Binding a nanobody to Leptospira SCO1/SenC

The surface that this nanobody covers on SCO1/SenC from Leptospira includes a loop running into a helix, which offers both hydrophobic and charged side chains, and a nearby strand running into another loop. All structures and outcomes here are computed, not measured.

The target sequence is: MDLSSAWETDQGKTVTFQKLAGEKFILSVFYTSCKTVCPLVIRDLKEMDRNRTFQNEKIVLVDIDAKDKAIDLENFRKREELNDRWILIRGTEPNIRELAAVLEINYRSNGPEIEHTVGKFEVSEDGQIRKIIERKPVLE

The starting binder, numbered sequentially along its chain like the target, is: QVQLQESGGGLVQAGGSLRLSCAASGSVSSISLAGWYRQAPGKQREFVAISLGQYANYAGSVKGRFTISRDNAKNTVYLQMNSLEPEDTAVYYCNVEQQGKFYWGQGTQVTVSA

Co-folded model of the target and the binder:
């Protein structure tokens, strides 16, 4: 991943993917008013963490609604009970579009909702991106 | 492209049950993300149920009464609706995600009489 754009955390700190790329991390997208699919994505990521699919990697969530502010991210963290391993970032619409193109994901406003590709990505220490694909049967 | 066809709606008395089906056809891969939404006359479309992999989430008003399920061999999504109330009267739409694209059905009418 070779993105130089700056993003803002829910704590007001500026970060870049270049500063994050020195370590392996997990990446996914969300928006703060998503009350339907986003909780399920977070539950899935927490379960993968609990099952030690992750090795203490940071989990980076990128807000795809450019209208959300740092306070909206902070409220989302509290609502979803996310600890300090989770990094919530927001950016400008151009930054979001650039990232979506790199990840090959789609998103589109539909009234008050944003329809988006549900994806989980592993970003290696050298910045290479791998989409996490679940091959296991989910029928139980 | 993917086409969705809902069925199983109809008229039912309060306390009754219905099972809605949403059959996917066309260029369908394995369904991972699917949901049900409803729209009553004069109201906005509202979330009812959503399934992602092995997980499901429900609107508070239907939790415990409705169950979303899938049969991936048939490319079909279901909504089992029990203990129906007049307030459940609406057109029910299914929604499926395929390769980052969302598809919607035409809707099926559910009417619950007192």
């Amino acid at each position: 991943m070779d993105l130089s754009s700056a993003w803002e955390t829910d704590q007001g700190k500026t970060v870049t993917f270049q500063k994050l790329a020195g370590e392996k991390f997990i990446l996914s997208v969300f928006y703060t008013s998503c009350k339907t699919v986003c909780p399920l994505v977070i539950r899935d990521l927490k379960e993968m963490d609990r099952n030690r699919t992750f090795q203490n990697e940071k989990i980076v969530l990128v807000d795809i609604d450019a209208k959300d502010k740092a306070i909206d991210l902070e409220n989302f963290r509290k609502r979803e009970e996310l600890n300090d391993r989770w990094i919530l970032i927001r950016g400008t619409e151009p930054n979001i579009r650039e990232l979506a193109a790199v990840l090959e994901i789609n998103y589109r406003s539909n009234g008050p909702e944003i329809e988006h590709t549900v994806g989980k990505f592993e970003v290696s220490e050298d910045g290479q991106i791998r989409k996490i694909i679940e091959r296991k049967p989910v029928l139980e | 492209q993917v086409q969705l066809q809902e069925s199983g709606g109809g008229l039912v008395q309060a306390g009754g049950s219905l099972r809605l089906s949403c059959a996917a056809s066309g260029s369908v891969s394995s369904i991972s993300l699917a949901g049900w939404y409803r729209q009553a006359p004069g109201k906005q479309r509202e979330f009812v149920a959503i399934s992602l992999g092995q997980y499901a989430n429900y609107a508070g008003s239907v939790k415990g009464r409705f169950t979303i399920s899938r049969d991936n061999a048939k490319n079909t999504v279901y909504l089992q609706m029990n203990s129906l109330e007049p307030e459940d009267t609406a057109v029910y739409y299914c929604n499926v995600e395929q390769q980052g694209k969302f598809y919607w059905g035409q809707g099926t009418q559910v009417t619950v009489s007192a």

Initially, the binder's CDR2 lies across the target's loop and helix from K35 to D44, while binder F102 in CDR3 and framework W104 meet the strand around target E115. Each mutant is made from, and compared with, the best design so far, called the working design.

Given I50S and N57Q, predicted binding drops sharply. Binder I50 rests against target T36 and V37, and binder N57 hydrogen-bonds to the backbone of target K35 and T36. The mutant cannot be placed reliably. Serine removes hydrophobic bulk and glutamine pushes the amide farther out, so either edit could be responsible.

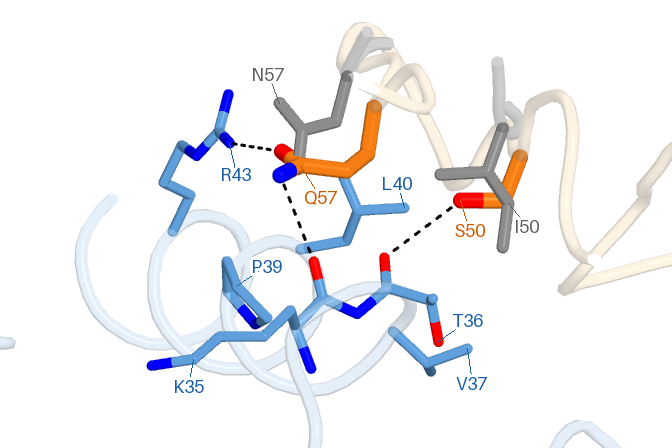
N57Q and I50S near target K35, T36, V37 and L40, with old side chains gray, new ones orange and target residues blue. Only one of the repeated predictions is pictured each time, with dashes for its possible hydrogen bonds; the description keeps to bonds found in a majority of the models.

The L33M and L52S mutant is predicted to bind far less tightly than the working design. Binder L33 touches target V37, and binder L52 sits among target L40, V41 and V118. No dependable binding mode remains. Serine seems a poor partner for that greasy patch, although methionine may share the blame.

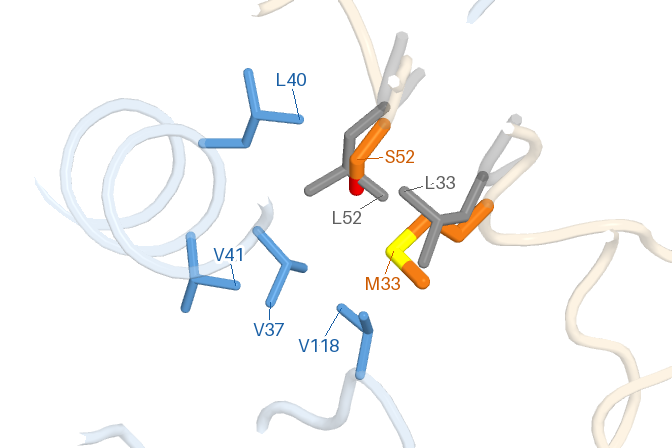
L52S and L33M beside target V37, L40, V41 and V118.

Given Q54I and A56Q, the mutant is expected to fall far short of the working design in binding. Binder Q54 only grazes target V138, as binder A56 does target L40 and R43. The mutant's placement is uncertain, and such light contacts do not explain the loss.

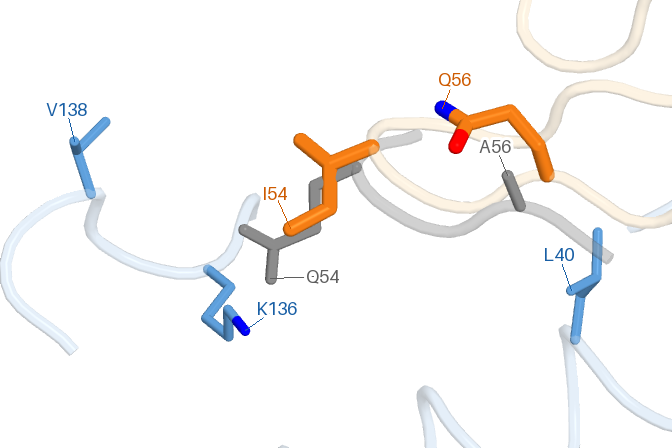
Q54I and A56Q with target L40, K136 and V138.

Assuming the binder acquires Q98V and F102M, the modelled complex is less stable. Binder Q98 has no lasting partner, whereas F102 lies against target E115 and H116. Losing that ring is the likelier cause, but the mutant has no trustworthy geometry to confirm it.

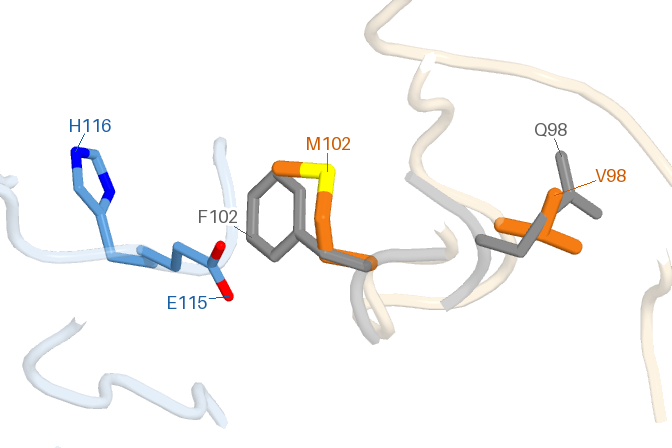
F102M and Q98V laid onto the earlier design's pose, with target E115 and H116.

With I50M, Y55I and G100Y, computed binding falls steeply. Binder I50 covers target T36 and V37, binder Y55 lies along target R43 and D44, and binder G100 skims target N106 and T117. The mutant finds no convincing position. Altered CDR2 packing could be at fault, as could crowding where tyrosine replaces glycine.

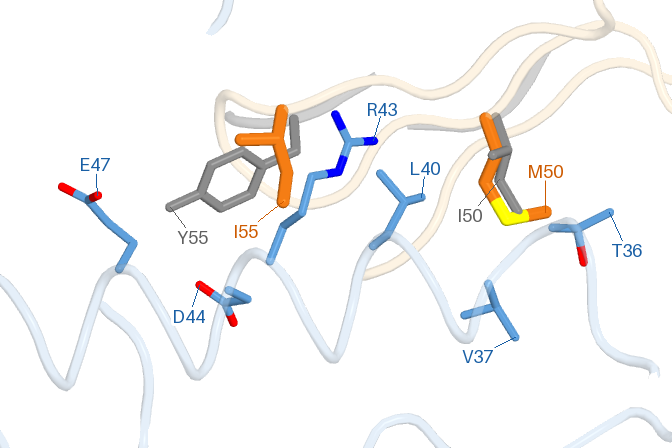
Y55I and I50M near target T36, V37, R43 and D44.

The L52M, Q54I and A56M mutant should, by prediction, bind much more weakly. Its orientation on the target is unresolved. Of the residues replaced, only L52 is well engaged, so its branched shape may suit target L40, V41 and V118 better than flexible methionine. However, positions 54 and 56 have already changed together with a large loss.

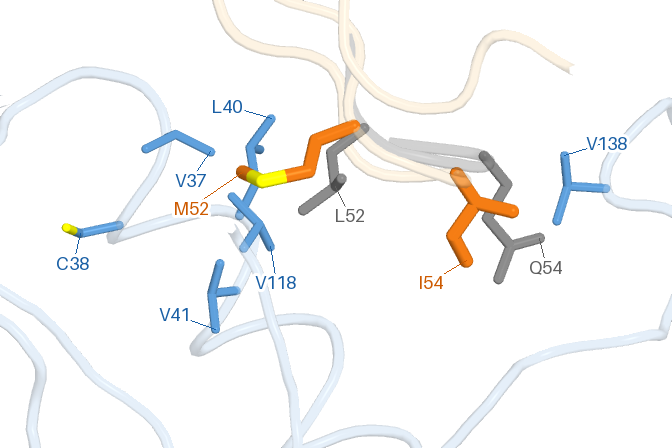
L52M and Q54I laid onto the earlier design's pose, with target L40, V41, V118 and V138.

Given L33I and F102H, the mutant is expected to roughly equal the working design in binding. Binder I33 keeps target V37 and adds V118. Binder H102 stays against target E115 and trades packing with H116 for a hydrogen bond to its backbone. The edits may be neutral or may cancel, and the starting sequence remains the working design.

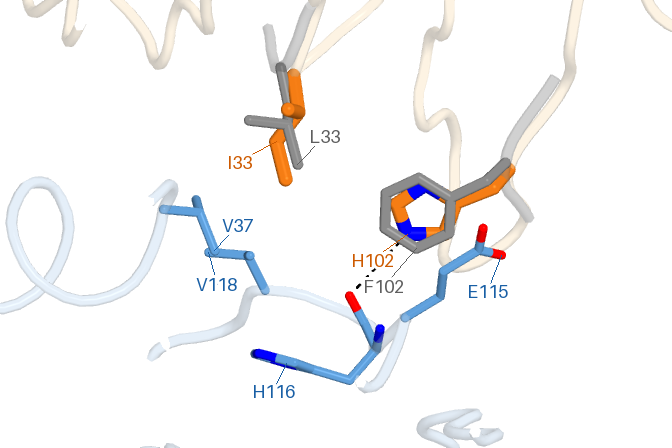
F102H and L33I with target V37, E115, H116 and V118.

If the binder takes on S29T, Q54R and Q99S, the complex is predicted to lose stability. Binder S29 makes no regular contact, while Q54 and Q99 merely brush target V138 and N106, respectively. With no reliable structure for the mutant, the cause stays unclear.

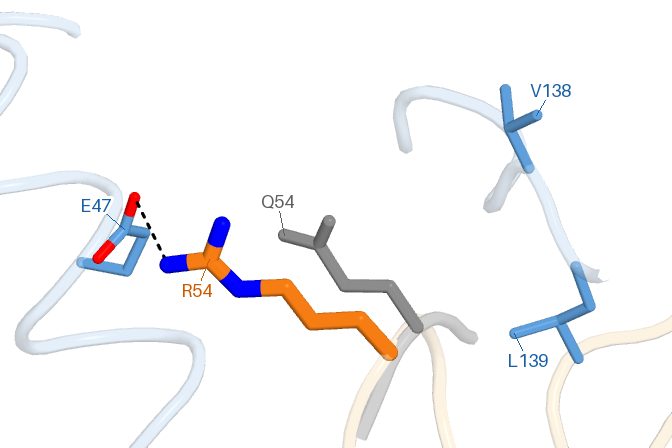
Q54R near target E47, V138 and L139.

Given L33V alone, predicted binding rises. Leucine here touches target V37, whereas valine touches both V37 and V118. A shorter side chain, branched close to the backbone, may let these hydrophobic surfaces settle together. Isoleucine also reaches V118, with no net gain alongside F102H, so that contact may not be the whole explanation. L33V joins the working design.

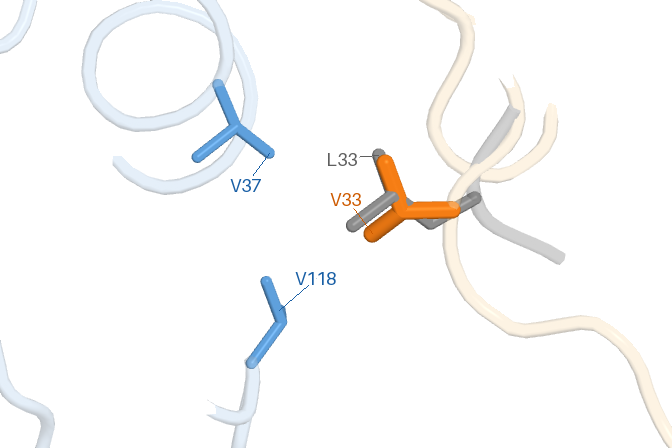
L33V with target V37 and V118.

The S51T and Y55F mutant is expected to bind less tightly. Binder T51, like serine, hardly reaches target L40, and it adds only a glancing contact with L139. The ring at binder position 55 keeps target R43 and D44 but exchanges L40 for E47, to which binder Q54 now hydrogen-bonds. Leaving the hydrophobic L40 may outweigh that new bond. Neither edit is kept.

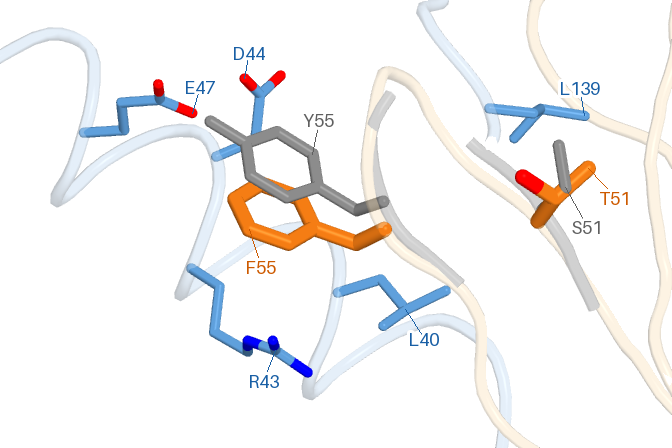
Y55F and S51T with target L40, R43, D44, E47 and L139.

Given G53N, Y55F and F102Y, the mutant is expected to surpass the working design in binding. Binder N53 meets target K136, where glycine had no consistent partner. Binder F55 now reaches target E47 while retaining L40, R43 and D44. Binder Y102 preserves the ring's packing and bonds to the backbone of target H116, although binder G100 loses its backbone bond to target N106. Y55F thus appears in both a loss and a gain, so its companions evidently matter. All three edits carry forward.

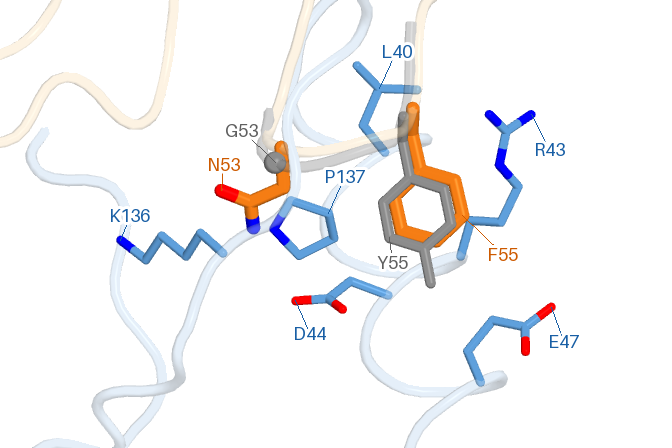
Y55F and G53N near target L40, R43, D44, E47 and K136.

Assuming the binder acquires Q99D, the modelled complex is about as stable as before. Neither side chain engages the target consistently, which may be why the charge is tolerated. A hydrogen bond appears between binder R45 and target N110 without evident benefit, and the edit is left behind.

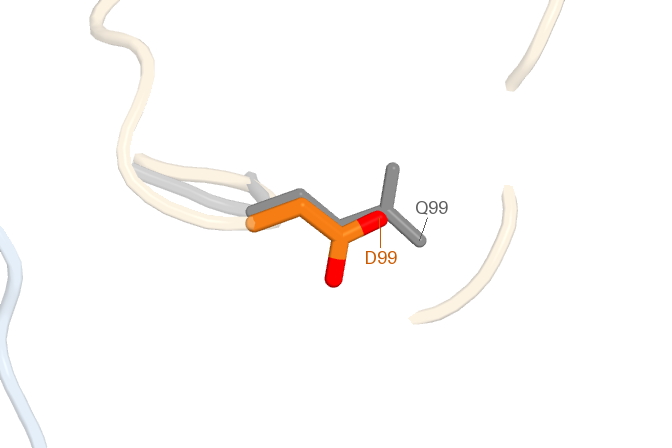
Q99D, with no target residue close enough to be drawn.

With E97Q and Y102F, computed binding improves. Binder E97 only skirts target T117 and V118, but Q97 rests on T117 and hydrogen-bonds to the backbone of H116 and V118. Unlike charged glutamate, an amide can donate hydrogen bonds as well as accept them, which plausibly suits exposed backbone. The restored binder F102 gives up tyrosine's bond but spreads over target N106, E115, H116 and T117. The backbone of binder G100 also bonds to target N106 and T117, and binder W104 settles against target E115. The gain belongs to the pair, and both enter the working design.

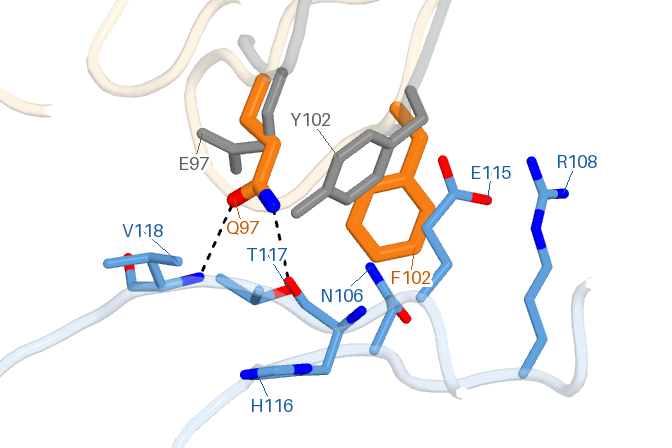
Y102F and E97Q with target N106, E115, H116, T117 and V118.

The N53K, F55L and N57R mutant is predicted to hold the target less tightly. Binder N53 by now hydrogen-bonds to target D44 and E134, and lysine forms salt bridges with them instead. Binder L55 no longer reaches target E47. Binder R57 keeps the backbone bond to target K35 but only leans on T36, P39 and L40. The salt bridges, and a new bond from the backbone of binder A56 to target R43, apparently fail to repay the losses. The working design is unchanged.

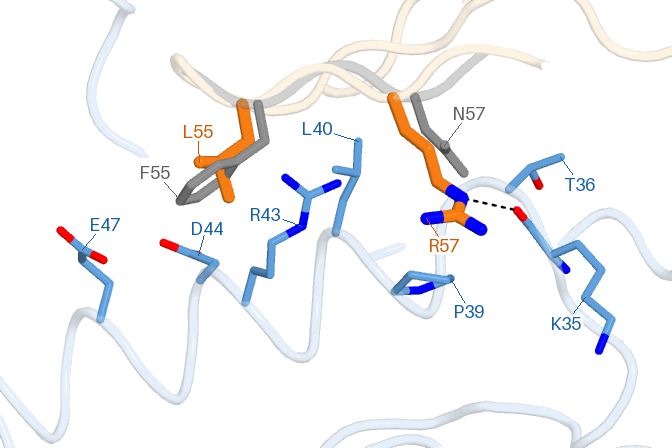
N57R and F55L near target K35, T36, P39, L40 and E47.

Given A56L and Q97E, the mutant is expected to bind far more weakly than the working design. Binder position 56 stays at the fringe of target L40 and R43. Glutamate at 97 forfeits the bonds to the backbone of target H116 and V118, and binder F102 parts from target N106. This points to the glutamine amide, though a cost from A56L cannot be excluded.

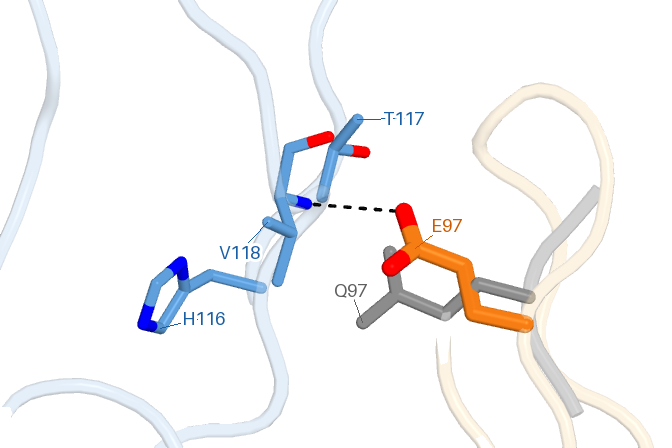
Q97E beside target H116, T117 and V118.

If the binder acquires Q97Y alone, the predicted complex is much less stable. Tyrosine hydrogen-bonds to target T117 and the backbone of V118 and G119, but not to H116. Binder G100 loses its bonds to target N106 and T117, and binder F102 swaps target N106 for V118. The bulky ring probably displaces the neighboring CDR3 residues, so a side chain with good contacts of its own can still harm the interface.

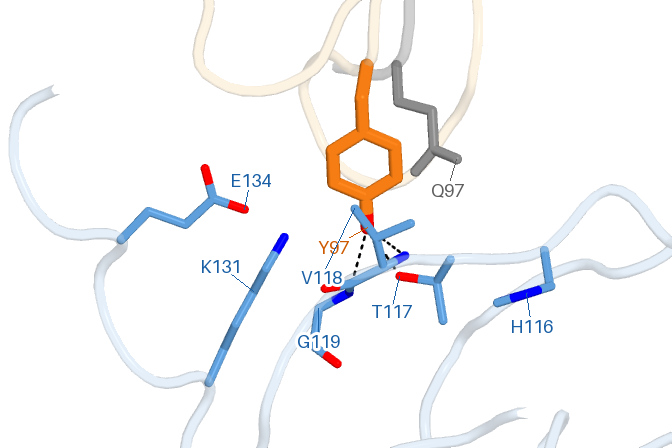
Q97Y near target H116, T117, V118 and G119.

The best design overall carries L33V, G53N, Y55F and E97Q, with phenylalanine back at 102. Its interface is modelled with confidence, and it is predicted to bind far better than the start.

Its sequence is: QVQLQESGGGLVQAGGSLRLSCAASGSVSSISVAGWYRQAPGKQREFVAISLNQFANYAGSVKGRFTISRDNAKNTVYLQMNSLEPEDTAVYYCNVQQQGKFYWGQGTQVTVSA

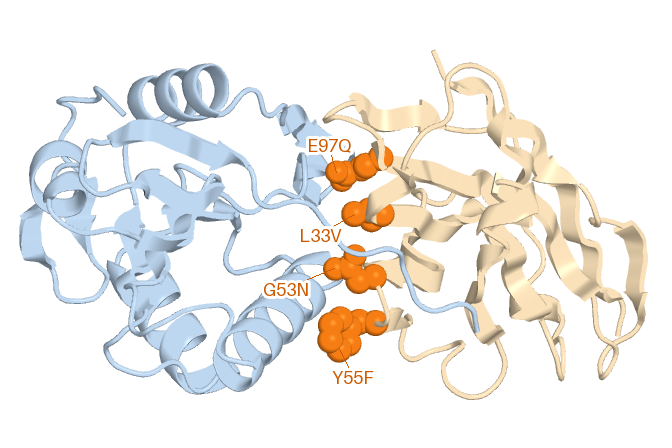
The whole final complex, with the target pale blue, the binder pale orange and side chains that differ from the start as orange spheres.

Against this target, the predictions favor hydrophobic packing bordered by amides that bond to the target's backbone. Single edits give the firmest lessons: compact valine over leucine at binder position 33, and glutamine over tyrosine at 97, facing target H116 to V118. Combined edits suggest keeping binder I50 and L52 against target T36, V37, L40 and V41, binder N57 at the backbone of target K35 and T36, and binder N53 near target D44 and E134. They also favor aromatic rings at binder 55, along the helix, and at 102, over the strand, with G100 retained nearby. The changes to avoid, by these predictions, are small polar residues at 50 and 52, longer side chains at 56 and 57, and an acid or a bulky ring at 97.